# Nanobody mutations against a bacterial DUF2384 domain-containing protein

The target was a bacterial DUF2384 domain-containing protein: MANIDVPASAFTDTAEFIDTARKGVAGKVVKQAVDVFGQRELFVRLVGVSSANLHRVYQRKALGPTQSEALLDVLRVFSRASTALGGLDVAREWLDTPLPALGGERPLELCDTFGGRRLVRDAIARIEYGEFP

Starting nanobody (numbered sequentially, not by an antibody scheme): QVQLVESGGGLVQAGGSLRLSCAASGYTSHILGMGWYRQAPGKERELVAGIRFARGRKYYADSVKGRFTISRDNAKNTVYLQMNSLKPEDTAVYYCAALTWDGGKFDYWGQGTQVTVSS

Predicted structure:
């Protein structure tokens, strides 16, 4: 994403993803993600802080490895959605739309957990490879 | 809601050509691609050709490769199926279908247009 300070290689190279997560993603990346995608409450749940304390996370030099991995994984899902849907604006709308394929859940609401992100990846794969490649 | 309207079907002699059109209207921002199915009497519906809008990726069934070309009007949500070198076995009702973001399958269908290829 153009306005998010994470190298694209962290999303495509497993070793780079792991290394980036272990070193810790800067807290400002959380702010950038909220500014790009909205839905502040997703990131509150993702990083595991109170809503009142999310701004303190923005100021951290590095998130812990677990928080960093979760944030990178969400961004990887969102990047894949943007590619599959043909753009960031369409992806933002899709992420916030209740889908019958997800039992009426919004993809964005599922992205705070690993299991939820797996369900969202399945939905993206259906868009990518459903009726024809 | 998305509505699909096909046109361009008809009767043509073997070896001839037809061009089918499908215009999408309504909430078309959610359409990721469009395709053409056909169904002959007593046979299963068959995906003939498709186009994905984001990258322009195209699909053709083996039975029509090299004879049929799918294209899209970039200014509209309209797709075309140029059918050349038509054979009697291409005789079928041709249905336009739209792929939307909900599940990666064709969720909207036109009413169909008859194509008849005589010997």
């Amino acid at each position: 994403m153009a306005n998010i300070d994470v190298p694209a290689s962290a999303f495509t190279d497993t070793a780079e993803f792991i290394d980036t997560a272990r070193k810790g993603v800067a807290g400002k990346v959380v702010k950038q993600a909220v500014d790009v995608f909205g839905q502040r409450e997703l990131f509150v749940r993702l990083v595991g802080v109170s809503s009142a304390n999310l701004h303190r996370v923005y100021q951290r030099k590095a998130l812990g490895p677990t928080q960093s991995e979760a944030l990178l994984d969400v961004l990887r899902v969102f990047s894949r959605a943007s590619t599959a849907l043909g753009g960031l604006d369409v992806a933002r709308e899709w992420l916030d739309t209740p889908l019958p394929a997800l039992g009426g859940e919004r993809p964005l609401e599922l992205c705070d957990t690993f299991g939820g992100r797996r369900l969202v990846r399945d939905a993206i794969a259906r868009i990518e490879y459903g009726e024809f490649p | 809601q998305v509505q699909l309207v096909e046109s361009g079907g008809g009767l043509v002699q073997a070896g001839g050509s037809l061009r089918l059109s499908c215009a999408a209207s309504g909430y078309t921002s959610h359409i990721l691609g469009m395709g053409w199915y056909r169904q002959a009497p007593g046979k299963e519906r068959e995906l003939v050709a498709g186009i994905r809008f984001a990258r322009g990726r195209k699909y053709y069934a083996d039975s029509v490769k090299g004879r049929f070309t799918i294209s899209r009007d970039n200014a509209k949500n309209t797709v075309y199926l140029q059918m050349n070198s038509l054979k009697p076995e291409d005789t079928a009702v041709y249905y336009c279908a739209a792929l939307t973001w909900d599940g990666g399958k064709f969720d909207y269908w036109g009413q169909g247009t008859q194509v008849t290829v005589s010997s």

All the structures and binding effects described here were predicted by computation, and none was measured.

## Trial 1: L32W and G103R

In the nanobody's CDR1, L32 rested against target L85 and I127, while G103 in CDR3 grazed target R126. Changing them to tryptophan and arginine was predicted to impair binding, so the starting design remained the template. The mutant had no reliable modelled pose. Either large side chain could have crowded the interface.

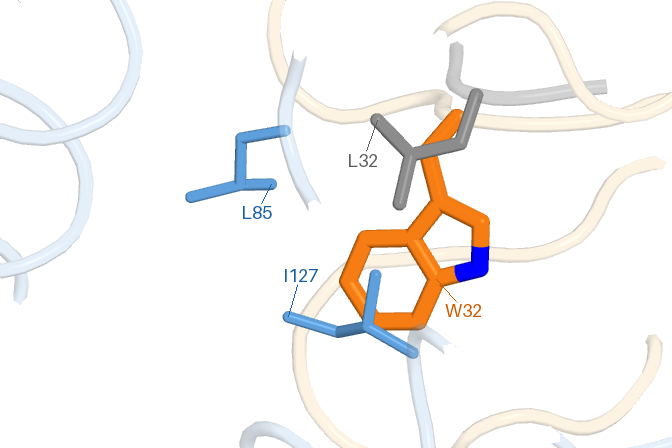
L32W beside target L85 and I127, with the old side chain in gray, the new one in orange and target residues in blue. Here and below, any dashes link polar atoms that lie close in one sampled model; only those that persist from model to model count as bonds in the text.

## Trial 2: M34R and G50S

M34 in CDR1 and G50 in CDR2 both lay at the edge of target F132. With arginine and serine in their places, predicted affinity was lower, and neither was kept. The binder could not be placed with confidence, though charge and polarity may have been poor neighbours for that hydrophobic ring.

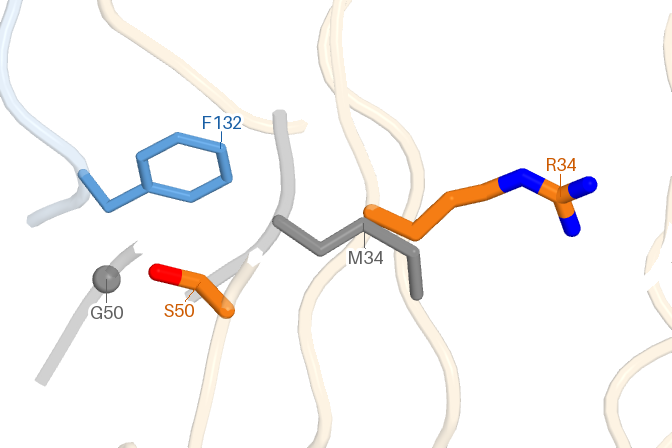
M34R and G50S near target F132.

## Trial 3: L32Y and G103E

Tyrosine replaced the leucine lying against target L85 and I127, and glutamate replaced the glycine near target R126. The pair was expected to hurt and was dropped. Again, no dependable pose emerged. Since opposite charges at 103 had fared alike, aromatic bulk at 32 or the loss of glycine seemed a likelier cause than charge.

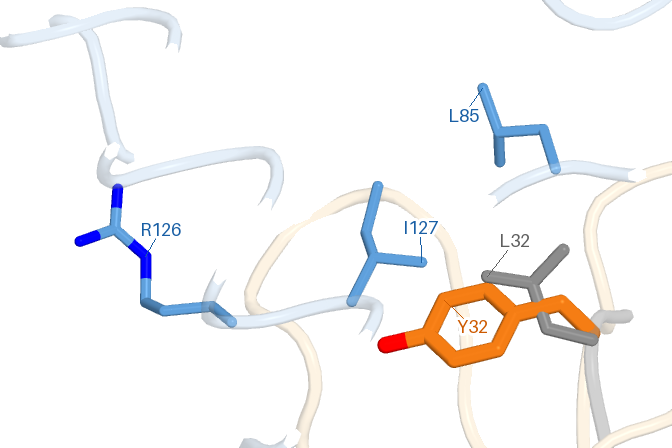
L32Y with target L85, R126 and I127.

## Trial 4: S29Y, R52K and W101F

S29 in CDR1 had no lasting partner. R52 in CDR2 hydrogen-bonded to the backbone of target I127 and F132, and W101 in CDR3 sat among target L85, V90, E93, W94 and T97. Together the mutations were predicted to improve binding, and they entered the template.

Y29 reached the backbone of target D89 and V90, and K52 added a backbone hydrogen bond to target E128. F101 kept most of tryptophan's contacts, including the bond from its own backbone to target W94. The smaller ring may have fitted this helical patch better, but its share of the gain was not isolated.

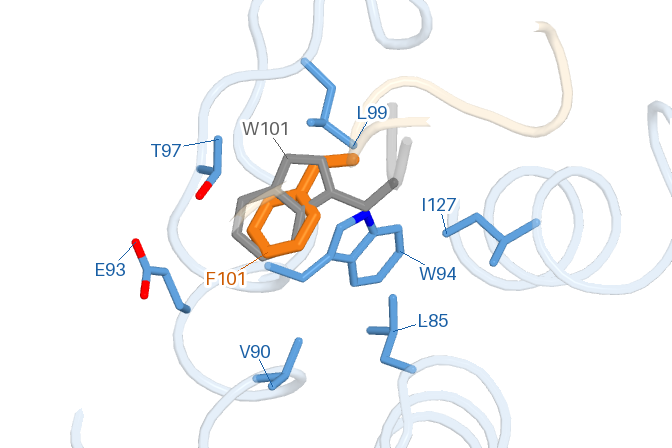
W101F among target L85, V90, E93, W94 and T97.

## Trial 5: F101W and G104N

Tryptophan returned to the patch around target W94, and asparagine replaced CDR3's G104, whose backbone bonded to those of target R126 and E131. This was predicted to destabilize the complex, so the template stood. W101 packed only against target E93 and W94, while N104 lost glycine's hydrogen bonds and merely brushed target P133. The loop had probably been displaced.

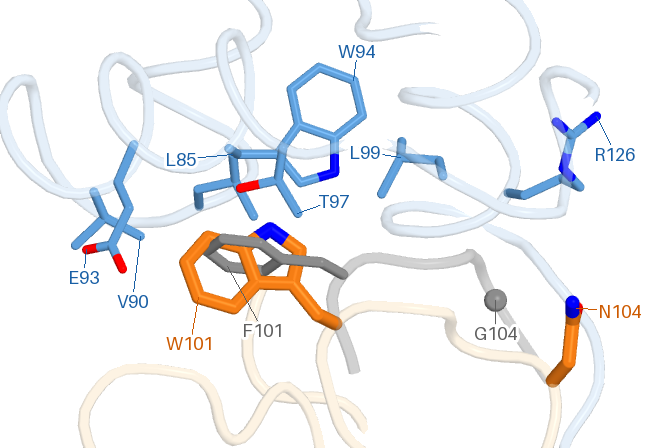
F101W and G104N with target V90, E93, W94, T97 and R126.

## Trial 6: M34S, L99E and D102K

Binder M34 and L99, the latter in CDR3, made glancing contact around target F132. D102, also in CDR3, lay against target P100 and A101 and bonded to the A101 backbone. Predicted affinity was higher with the three mutations, and all were carried forward.

Neither S34 nor E99 held a steady contact, and K102 only skimmed target P100. The binder shifted, however, bringing CDR2's A54 and R55 onto target I127 and E128. The benefit may have come from this repositioning, despite some lost framework contacts.

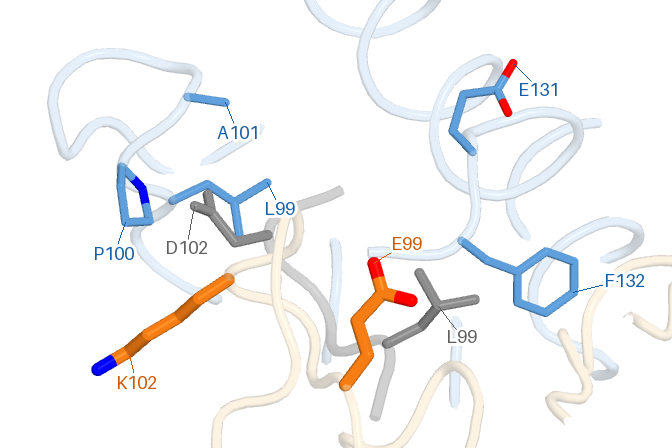
Binder mutations D102K and L99E near target P100, A101, E131 and F132.

## Trial 7: H30R and L32V

In CDR1, H30 hydrogen-bonded to target E93, and L32 touched target I127. Arginine and valine were expected to help, and both joined the template. R30 formed a salt bridge with target E93, V32 retained the I127 contact, and binder R55 gained a salt bridge to target E128. Charge pairing plausibly contributed, with valine large enough to preserve the hydrophobic contact.

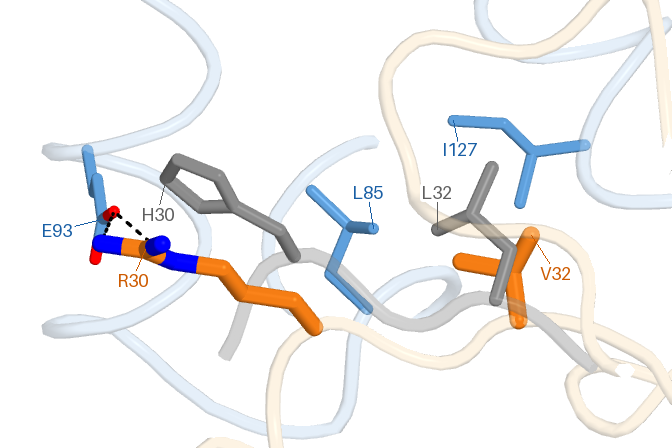
H30R and L32V with target L85, E93 and I127.

## Trial 8: K102M and K105F

Two CDR3 lysines became hydrophobic: K102, by then against target T97, and K105, at the fringe of target P133. The change was predicted to impair binding, and the lysines stayed. M102 added contact with target P100, while F105 remained peripheral. The contacts did not explain the loss, although exposed hydrophobic groups may have been costly.

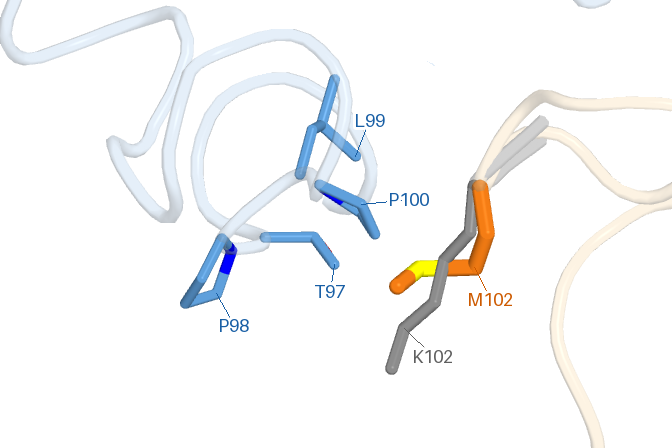
K102M alongside target T97, P98, L99 and P100.

## Trial 9: S34D, G50A and R57M

Binder S34 and G50 bordered target F132. R57 in CDR2 leaned on target Y129 and F132 and bonded to the backbone of Y129 and G130. Predicted affinity came out lower, leaving the template unchanged.

A50 gained packing against target F132, but M57 kept only the Y129 packing, and D34 found no partner. Lost hydrogen bonds, an unpaired charge or crowding at 50 could each have been responsible.

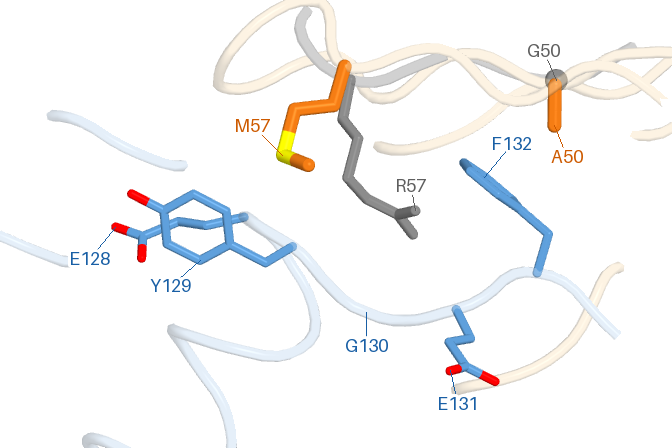
R57M and G50A near target Y129, G130 and F132.

## Trial 10: Y29G and R55S

Binder Y29 lay over target V90 and E93, while R55 made a salt bridge with target E128 and a hydrogen bond with Y129. Trimming both side chains was predicted to stabilize the complex, and this became the template.

G29 made little contact, but S55 bonded to the backbone of target E128 and still touched Y129. Binder R30 and K52 gained packing against target E93 and E128, respectively, suggesting that smaller residues let their neighbours settle closer.

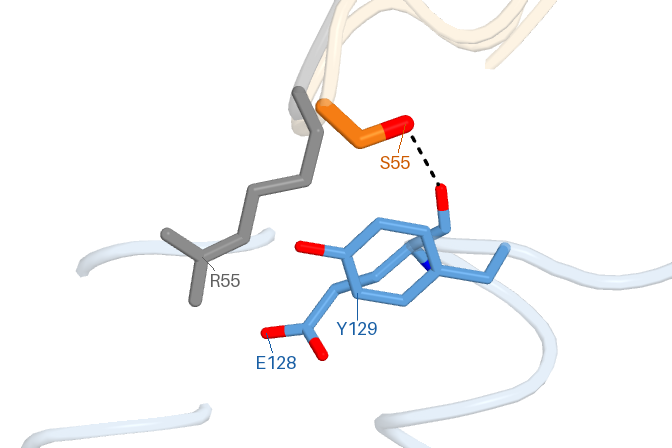
R55S beside target E128 and Y129.

## Trial 11: V32M, A54D and F101Y

Binder V32 touched target I127, A54 sat against target A84 and E128, and F101 occupied the patch around target W94. The mutations were expected to hurt badly and were discarded. With no trustworthy pose, the cause was uncertain. Aspartate might have repelled target E128, tyrosine might have buried an unpaired hydroxyl, or methionine might have fitted poorly.

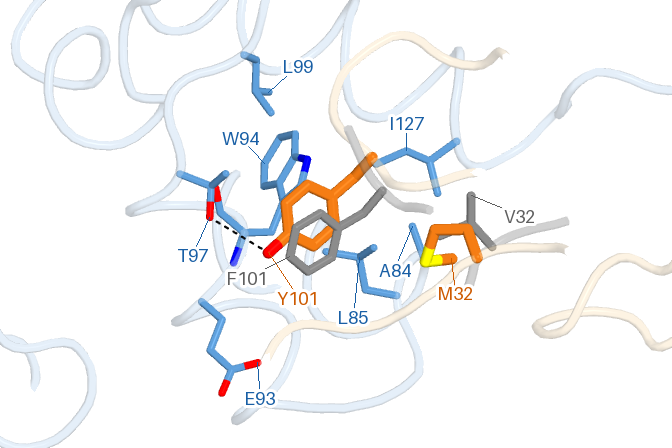
F101Y and V32M with target L85, E93, W94 and I127.

## Trial 12: G33A, G103T and K105E

Neither G33 in CDR1 nor G103 had a persistent contact, and K105 just reached target P133. Predicted affinity was lower for this combination, so it was set aside. The new side chains hardly engaged the target, while binder R57 and E99 lost their packing on target Y129 and P133. An indirect change in loop shape was one possible cause.

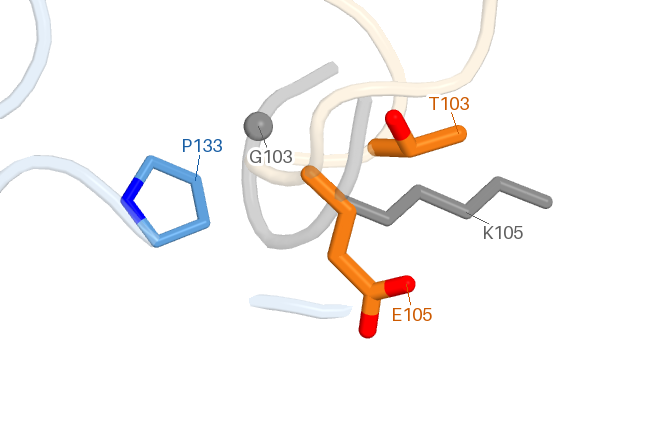
K105E and G103T near target P133.

## Trial 13: S34I and A54G

Binder S34 grazed target F132, and A54 nestled against target A84 and E128. The pair was predicted to destabilize the complex and was not adopted. I34 gained no real packing, G54 largely lost alanine's contacts, and R57 lost its bond to the target Y129 backbone. Alanine's methyl group had probably filled useful space.

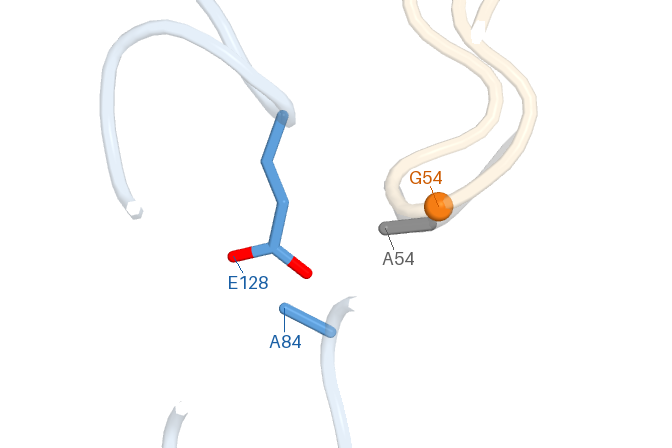
A54G next to target A84 and E128.

## Trial 14: K52R, F101W and G104N

Binder K52 lay along target E128, G130 and F132 and bonded to the E131 backbone. F101 filled the target's W94 patch, and G104 was close to target P133. These mutations were predicted to impair binding, and the template was retained.

R52 bonded instead to the backbone of target R126 and I127, and N104 scarcely reached target P100. W101 lost target T97 and the hydrogen bond to W94, as in trial 5, suggesting that the larger ring sat less well.

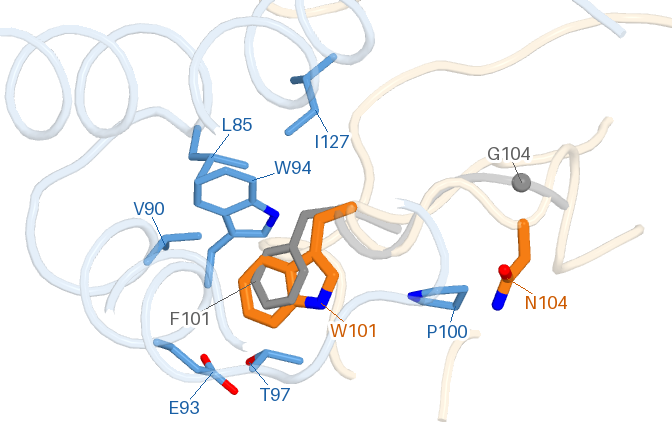
F101W and G104N with target L85, W94, T97 and P100.

## Trial 15: K52R, F101W and G104L

The same mutations at 52 and 101 were combined with leucine in place of the glycine near target P133. This version was also expected to hurt and was dropped. L104 added no substantial contact, and W101 again lost its hold on target T97 and its bond to W94. Neither a polar nor a hydrophobic residue at 104 rescued the combination.

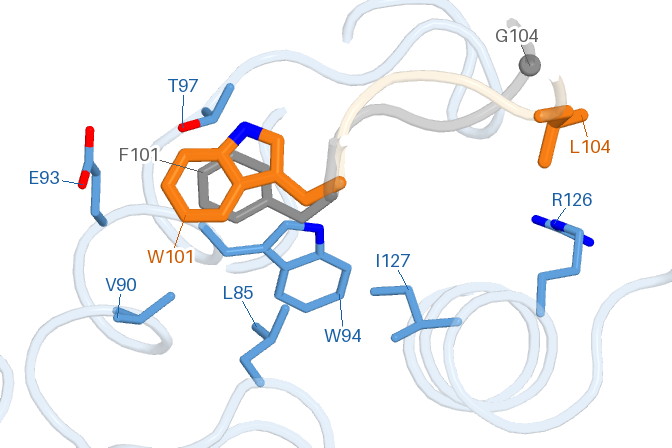
F101W and G104L with target L85, W94, T97 and R126.

## Trial 16: G33A and G104L

Two binder glycines received side chains: G33, which had no stable contact, and G104, which brushed target P133. Predicted affinity was far lower, so both glycines stayed.

A33 grazed target F132, and L104 met target A101. Elsewhere, framework Y37 and CDR2's K52 lost their bonds to the backbone of target P133 and E131. Added bulk or reduced flexibility may have loosened the grip on the target's C-terminal tail.

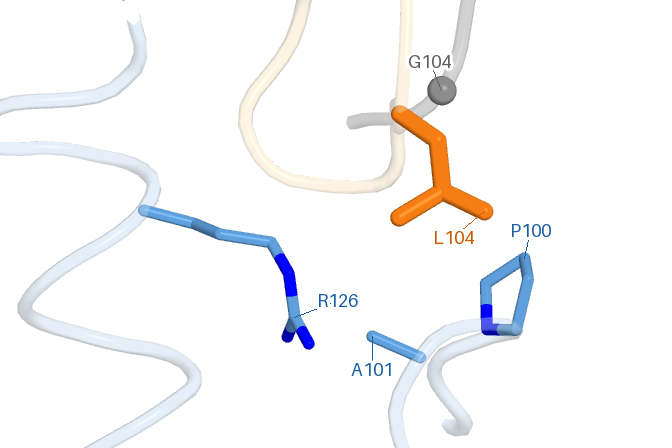
G104L near target P100, A101 and R126.

## Trial 17: G33A and R57V

Alanine again replaced the noncontacting G33, while valine replaced R57, which touched target Y129 and bonded to the Y129 and G130 backbone. Predicted affinity was essentially unchanged, and the template was kept.

V57 still packed against target Y129, and binder K52 picked up a bond to the target G130 backbone, perhaps compensating for arginine's loss. The apparent tolerance of A33 pointed to G104L, alone or in combination, as the likelier problem in trial 16.

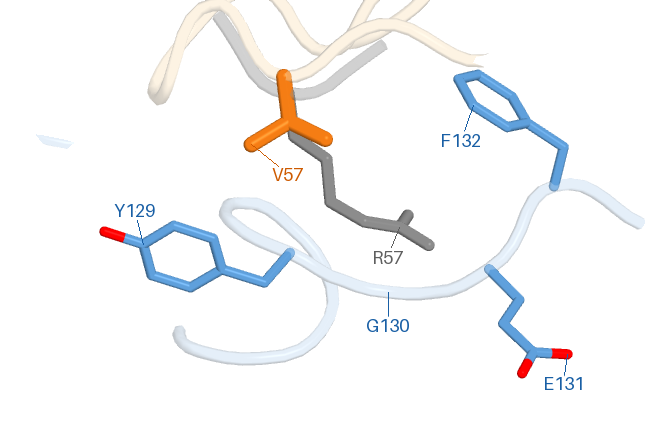
R57V beside target Y129, G130, E131 and F132.

## The final design and what the target favors

The best design came from trial 10, with predicted binding far better than at the start. It carried S29G, H30R, L32V, M34S, R52K, R55S, L99E, W101F and D102K.

Final sequence: QVQLVESGGGLVQAGGSLRLSCAASGYTGRIVGSGWYRQAPGKERELVAGIKFASGRKYYADSVKGRFTISRDNAKNTVYLQMNSLKPEDTAVYYCAAETFKGGKFDYWGQGTQVTVSS

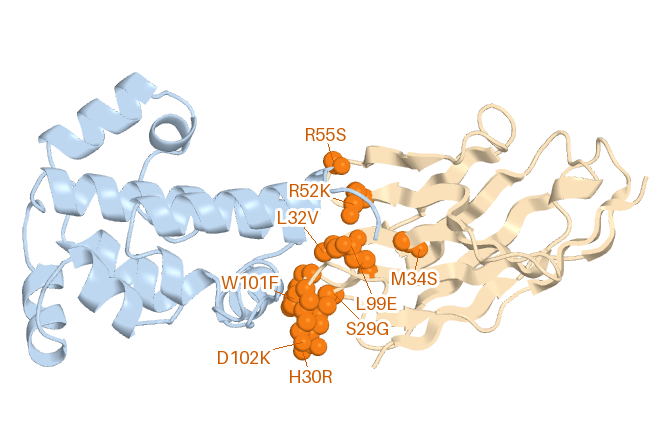
The whole final complex, with the target in pale blue, the binder in pale orange and side chains that differ from the start as orange spheres.

The predictions favored a binder that held two neighbouring surfaces. On the target's patch of L85, V90, E93, W94 and T97, they favored phenylalanine at binder position 101, with its backbone bonded to W94, and arginine at 30 to pair with E93.

Along the target's C-terminal stretch, from I127 to P133, they favored lysine at 52 for backbone hydrogen bonding and compact residues for close packing: V32, A54 and S55. Binder L47 and Y59 packed against target F132, while Y37, E99 and F106 held target P133. Position 57 appeared to accept either arginine or valine against target Y129.

The predictions disfavored designs with aromatics or methionine at 32, aspartate or glycine at 54, tyrosine or tryptophan at 101, or replacements for K105 or the glycines at 50, 103 and 104. Because every trial combined mutations, these single-position preferences remained inferences. Overall, they favored a close fit against the target's backbone over larger side chains.